User: How does a binder grip a helical surface where small and nonpolar side chains lie among charged ones, most of them acidic? The target is a PE domain-containing protein, possibly just one domain of it, and the starting design is a 68-residue minibinder.

Target: MTDQQTTAENAHDAAIAAAEAIRTLNHLTFSKGWAESRPGDVSAVASSLLRLAEGLPQALTQLYAELDRLDQADAIRMDNGQEPAVAAGQTLAAIERTRAYAEQMRSTLTTAAQGLDHMGGHYQADEDEEL

Starting design: SLSEFEKQAKKAELKGLIFQYEFVIEYNQGALARIEDKDSKKAKAIQKAIEKLKQLIEMAKKMLEELN

Structure prediction before any mutation:
Amino acid sequence: MTDQQTTAENAHDAAIAAAEAIRTLNHLTFSKGWAESRPGDVSAVASSLLRLAEGLPQALTQLYAELDRLDQADAIRMDNGQEPAVAAGQTLAAIERTRAYAEQMRSTLTTAAQGLDHMGGHYQADEDEEL
Amino acid sequence: SLSEFEKQAKKAELKGLIFQYEFVIEYNQGALARIEDKDSKKAKAIQKAIEKLKQLIEMAKKMLEELN
């Protein structure tokens, strides 16, 4: 299952796999999912989420570009009677605002990852070794 | 004190809306400039949308002024 998901052959399947990976992460870290975790485990997940956040602005820029191209080609049909160019403008503005938020997410997640990079576990085993 | 913080949050929201409306206007103005027949159904729909967005911007600016 997972290997097939990592070899996605089109944009749609790649986006689905990304969403499903986040749902799996949420399951694996809910409540008791972190039972044996250390700051290093939190750091590893945060660093991977930072790489996700670093990629989002480019993905949104490319989504913007394709929708803009479709609109300029008069290739969009609306099911609500709206003029496609008007709807495209509204949608593109929302995509661009989302891209700006993704950049802020990247920036703040960088701070979190940097903080985590300095953290280590403090275990009862270390205290027992001193006894 | 708390009402002042709520005013600043609402001002930020209104400024964000104005930015989005201006973005859509700029996009639609570009689309309109690329249309040869300015009397076409498509061109008229775009012109109408731009006018509505200008009205929404004026309304949002009035709301900002009322928060001062």

Reply: It has to cover the nonpolar surface while leaving each charged group either a partner or access to water. All structures and binding effects here are computed, and none of these binders has been made or assayed.

User: In the binder, Asn28 on helix 1 grazes target Ala85, Val86 and Gly89. On helix 2, Lys42 forms salt bridges with target Asp74 and Glu83, and Ile46 rests on target Ala85. True or false: N28W, K42R and I46D together weaken binding.

Reply: True, predicted binding is weaker, so the starting sequence remains the working design. No reliable bound arrangement emerges. Aspartate may be unwelcome beside a methyl group on an acidic surface, but any of the three replacements could be responsible.

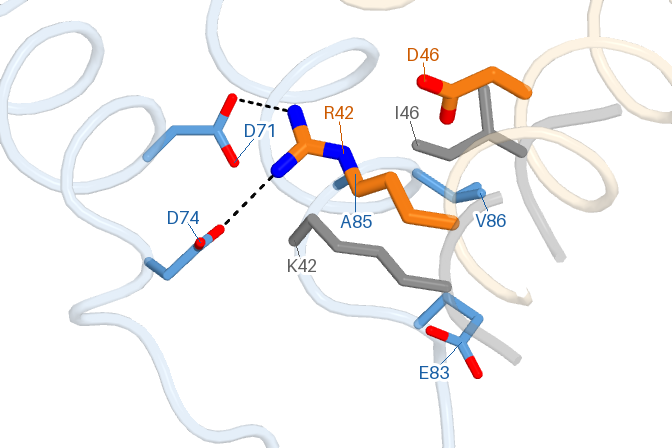
K42R and I46D near target Asp74, Glu83 and Ala85, with old side chains gray, new ones orange and target residues blue. Each close-up shows one of several predicted models, with close polar atoms joined by dashes; only those that persist from model to model count as bonds in the text.

User: Binder Phe23 lies against target Tyr64, Ala93 and Glu96, while binder Ile46 and Ala49 meet target Ala85 and Val86, respectively. What is the expected outcome of F23Y, I46M and A49V?

Reply: Probably diminished binding. The candidate cannot be placed on the target with confidence. Extra bulk at 23 or 49 might crowd the interface, though the effects cannot be separated.

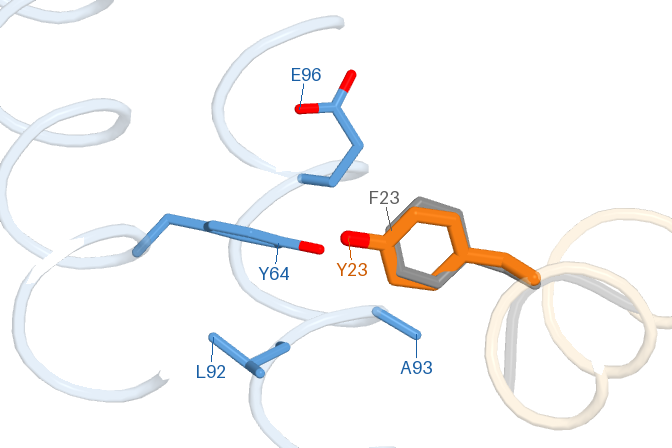
F23Y, overlaid on the earlier pose, with target Tyr64, Ala93 and Glu96.

User: Binder Gly16 skims target Arg97, and binder Ile46 touches target Ala85. Binder Tyr27 hydrogen-bonds to target Asp68 and Asp71 and covers Ala88, Gly89 and Leu92. Explain what G16L, Y27L and I46M do to binding.

Reply: They are predicted to impair it, leaving the binder's position uncertain. Leucine cannot make the tyrosine's side-chain hydrogen bonds, which is one plausible cause among the three replacements.

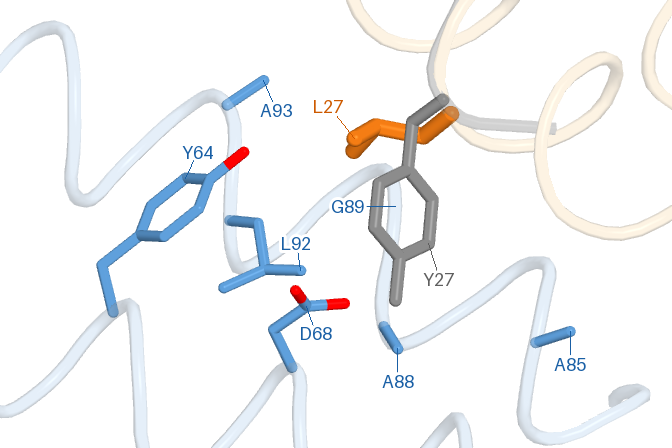
Y27L, overlaid on the earlier pose, with target Asp68, Gly89 and Leu92.

User: True or false: I46L alone, at the binder's contact with target Ala85, makes a weaker binder.

Reply: False; predicted binding barely shifts, and the working design keeps isoleucine. Leucine reaches both Ala85 and Val86 of the target. Meanwhile, binder Arg34 loses its contact with target Gln72, and binder Lys42 its salt bridge to target Glu83. Either the gains offset the losses or these contacts matter little.

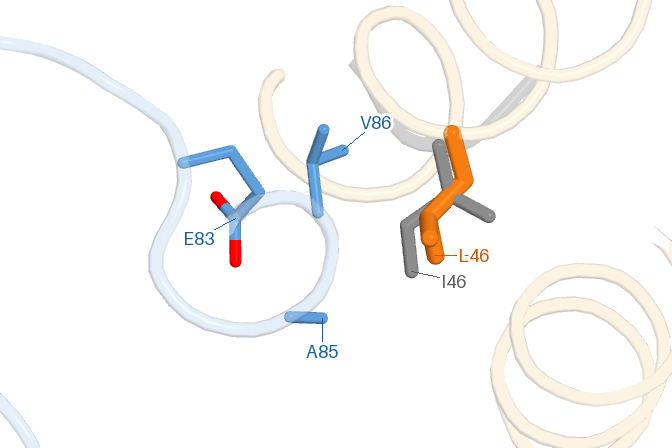
I46L beside target Glu83, Ala85 and Val86.

User: Binder Lys42 pairs with target Asp74 and Glu83. What should be expected from K42F?

Reply: Binding is predicted to diminish, and there is no dependable model of the complex. Phenylalanine puts an uncharged ring where a positive charge faces two carboxylates, which likely explains the loss.

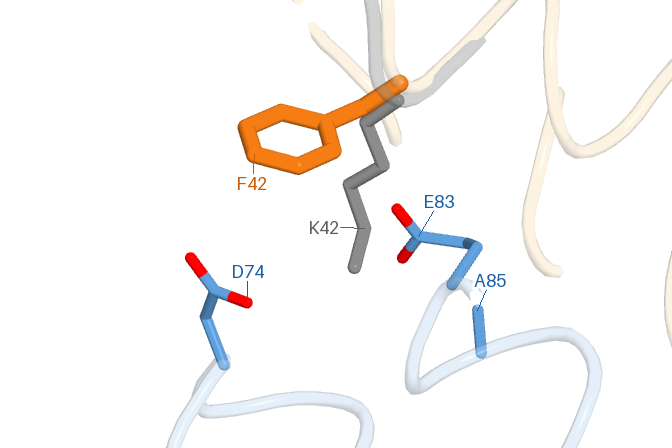
K42F, overlaid on the earlier pose, with target Asp74, Glu83 and Ala85.

User: Binder Phe23 contacts target Tyr64, Ala93 and Glu96, binder Tyr27 bonds to target Asp68 and Asp71, and binder Ala49 meets target Val86. Explain the effect of F23W, Y27N and A49Y.

Reply: They impair predicted binding, and the candidate has no clear placement. Two side chains grow while the one reaching the aspartates shortens, so crowding and lost hydrogen bonds are both possible.

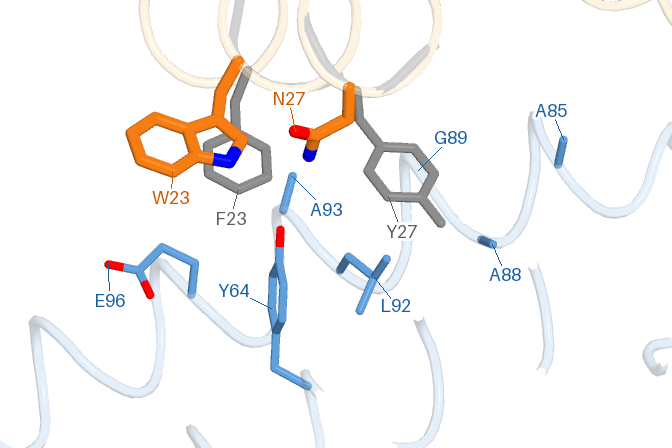
Y27N and F23W, overlaid on the earlier pose, with target Tyr64, Gly89, Leu92 and Glu96.

User: True or false: F23P, which removes the binder's aromatic ring from target Tyr64, Ala93 and Glu96, weakens binding.

Reply: True, it is computed to be weaker, with no trustworthy contacts to inspect. Proline lacks the backbone amide hydrogen that a helix uses, so it may distort helix 1 as well as give up the ring's packing.

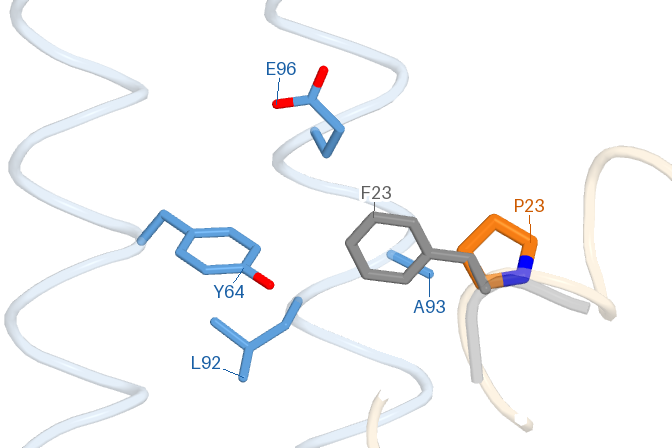
F23P near target Tyr64, Leu92, Ala93 and Glu96.

User: Binder Ala49 sits against target Val86. What is the expected outcome of A49M?

Reply: Probably reduced binding, with the bound geometry unresolved. The candidates carrying valine or tyrosine here also do worse, though alongside other replacements. This single change suggests that there is little room for more than a methyl group.

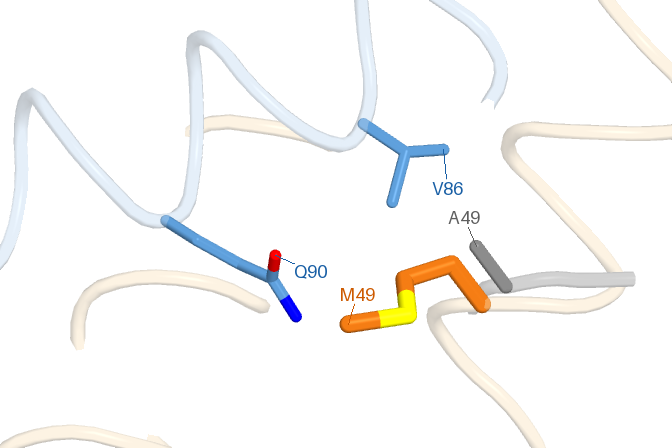
A49M beside target Val86 and Gln90.

User: Binder Phe23 leans on target Tyr64, Ala93 and Glu96, binder Asn28 brushes target Ala85, Val86 and Gly89, and binder Ile46 meets target Ala85. Explain what F23H, N28H and I46L do.

Reply: They greatly enhance predicted binding, and all three enter the working design. Binder His23 keeps the old ring's neighbors and adds a hydrogen bond to target Tyr64. Binder His28 settles onto target Val86 and Gly89, while Leu46 stays on target Ala85.

Elsewhere, binder Glu13 gains a salt bridge to target Arg97, and binder Phe19 and Tyr27 gain packing against target Glu96 and Asp68, respectively. Packing against target Ala88 and Gln72 is lost, as is the salt bridge to target Glu83. Since I46L alone changes little, the histidines are the likelier cause, perhaps because their compact, polar rings suit a mixed surface. Neither can be credited individually.

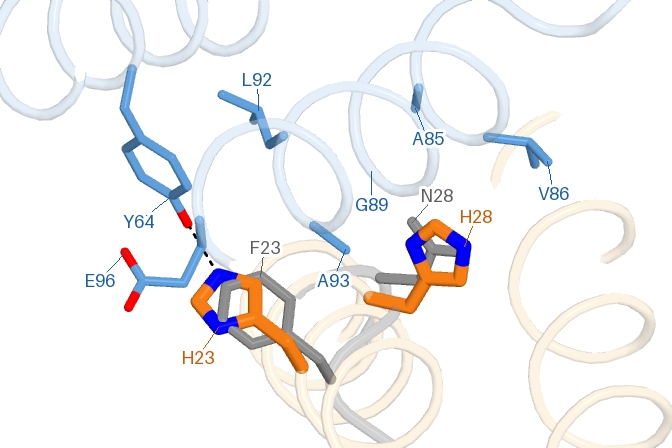
F23H and N28H with target Tyr64, Val86, Gly89, Ala93 and Glu96.

User: Binder Gly16 now makes glancing contact with target Arg97 and Tyr101. What is G16S expected to do?

Reply: Predicted binding falls sharply, so glycine stays. Serine hydrogen-bonds to both target residues, but binder Glu13 loses its salt bridge to target Arg97, and binder Phe19 comes off target Glu96. Even a small side chain here seems to disturb a better arrangement, so new hydrogen bonds need not be a net gain.

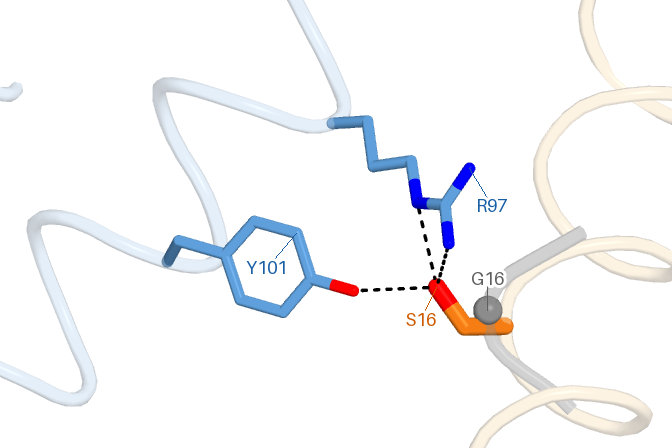
G16S with target Arg97 and Tyr101.

User: Binder Val24, on helix 1, now presses against target Gly89 and Ala93. Explain how V24A affects binding.

Reply: It enhances modelled binding and joins the working design. Alanine only just reaches those two residues, so the contacts do not explain the gain. It favors a helix more than valine does, and its smaller size may let the helices sit together more comfortably.

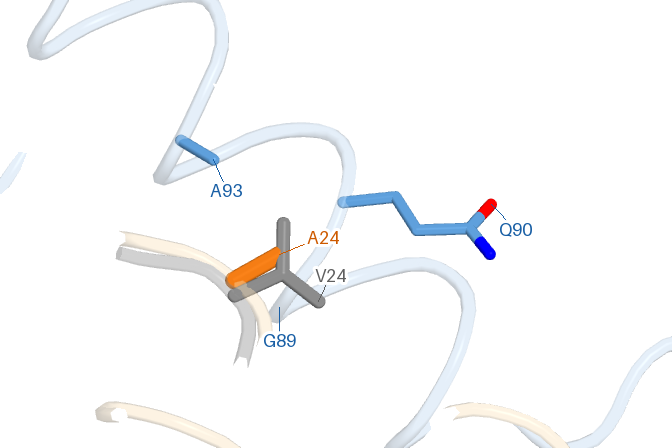
V24A opposite target Gly89, Gln90 and Ala93.

User: Binder Ala9, on helix 1, has no persistent contact with the target. True or false: A9M weakens binding.

Reply: False; computed binding hardly moves, and alanine is kept. Methionine finds no lasting partner either, presumably because the position lies outside the interface.

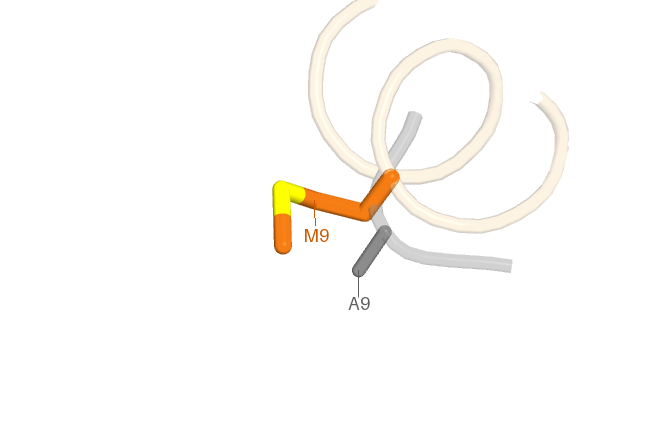
A9M, with no target residue close enough to draw.

User: Binder Arg34, on helix 1, only grazes target Gln72. True or false: R34P makes binding weaker.

Reply: True according to the prediction, so arginine stays. Proline makes no consistent target contact, although binder Tyr27 gains a hydrogen bond to target Gln72. With so little direct contact to lose, strain in the helix is the likelier cause.

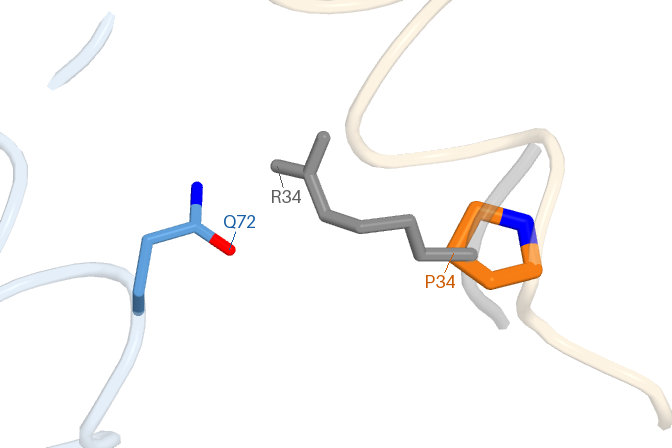
R34P near target Gln72.

User: Binder Ala24 lightly touches target Gly89 and Ala93, and binder Leu46 rests on target Ala85. Binder Tyr27 bonds to target Asp68 and Asp71 and lies over Gly89 and Leu92. What is the expected outcome of A24G, Y27F and L46P?

Reply: Probably much diminished binding, so none is adopted. No convincing complex is predicted. Phenylalanine lacks the hydroxyl that serves the aspartates, while glycine and proline could each destabilize a helix, and all three may contribute.

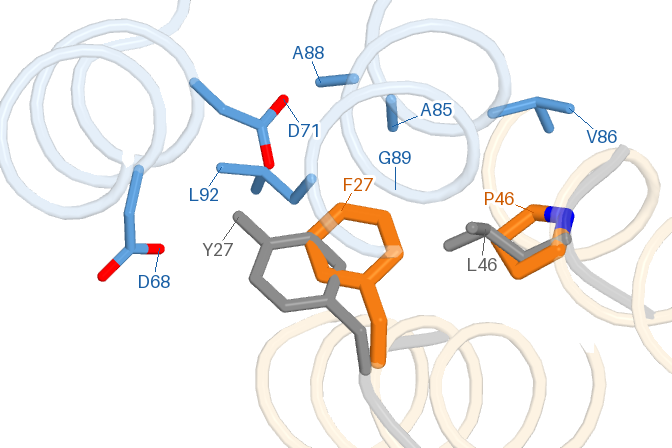
Y27F and L46P, overlaid on the earlier pose, with target Asp68, Asp71, Ala85 and Leu92.

User: Binder Ser1 sits in a loop at the chain's start, without stable target contact. Explain what S1G does.

Reply: It leaves predicted binding essentially unchanged, and serine is retained. Glycine does not engage the target either, as seems natural for a free end.

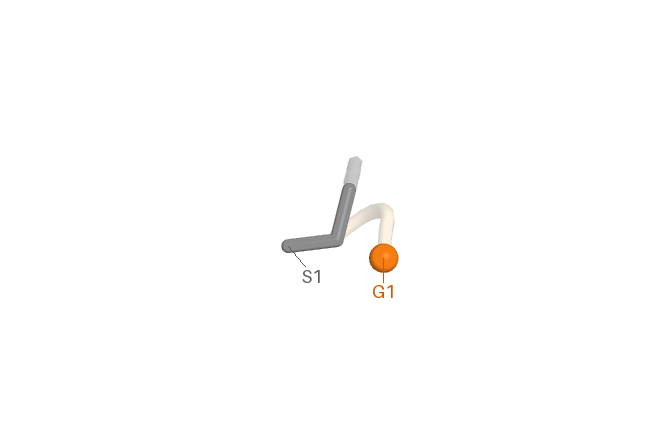
S1G, with the old binder overlaid on the new pose and no target residue close enough to draw.

User: Binder Glu13 pairs with target Arg97, binder Tyr27 spans target Asp68, Asp71, Gly89 and Leu92, and binder Ala45 on helix 2 touches target Glu83. True or false: E13F, Y27V and A45L weaken binding.

Reply: True, the candidate is predicted to be weaker and is set aside. Binder Phe13 has a backbone hydrogen bond to target Arg97 in place of the salt bridge, and binder Val27 reaches only target Gly89. Binder Leu45 still meets target Glu83, while binder Arg34 and Leu46 pick up target Gln72 and Val86, respectively. The losses at 13 and 27 probably outweigh that added packing.

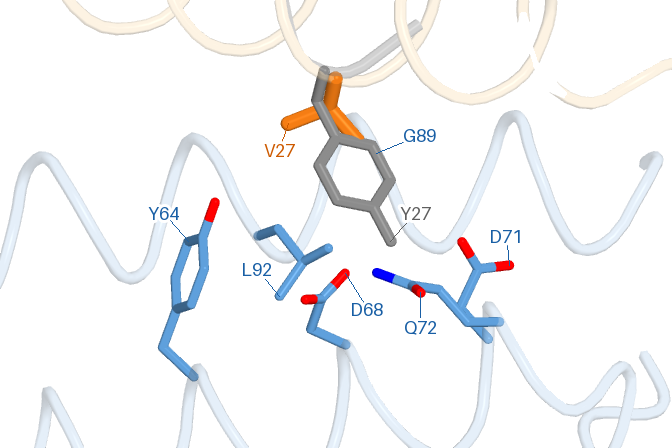
Y27V with target Asp68, Asp71, Gly89 and Leu92.

User: Which design is best overall?

Reply: The one carrying F23H, V24A, N28H and I46L. It is predicted to bind far better than the start, and its interface is modelled with confidence.

Final design: SLSEFEKQAKKAELKGLIFQYEHAIEYHQGALARIEDKDSKKAKALQKAIEKLKQLIEMAKKMLEELN

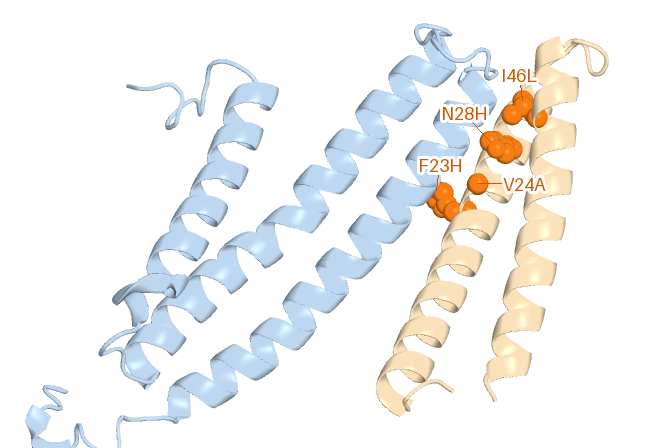
The whole final complex, with the target pale blue, the binder pale orange and side chains that differ from the start as orange spheres.

User: What does this target want from a binder?

Reply: On helix 1, the predictions favor rings that can both pack and hydrogen-bond. Binder Tyr27 bonds to target Asp68 and Asp71, binder His23 bonds to target Tyr64, and binder His28 covers target Val86 and Gly89. Every candidate lacking Tyr27 does worse, though each has other replacements too. Around target Arg97, the binder supplies a negative charge from Glu13, packing from Phe19, and hydrogen bonds from Gln20 and the Gly16 backbone.

On helix 2, they favor a positive lysine at 42 facing target Asp74, and leucine or isoleucine at 46 against target Ala85. Small binder residues are preferred at several points along the interface: Gly16, Ala24 and Ala49.

They argue against enlarging those small residues, trading the binder's salt-bridging side chains for nonpolar rings, or putting proline into the helices.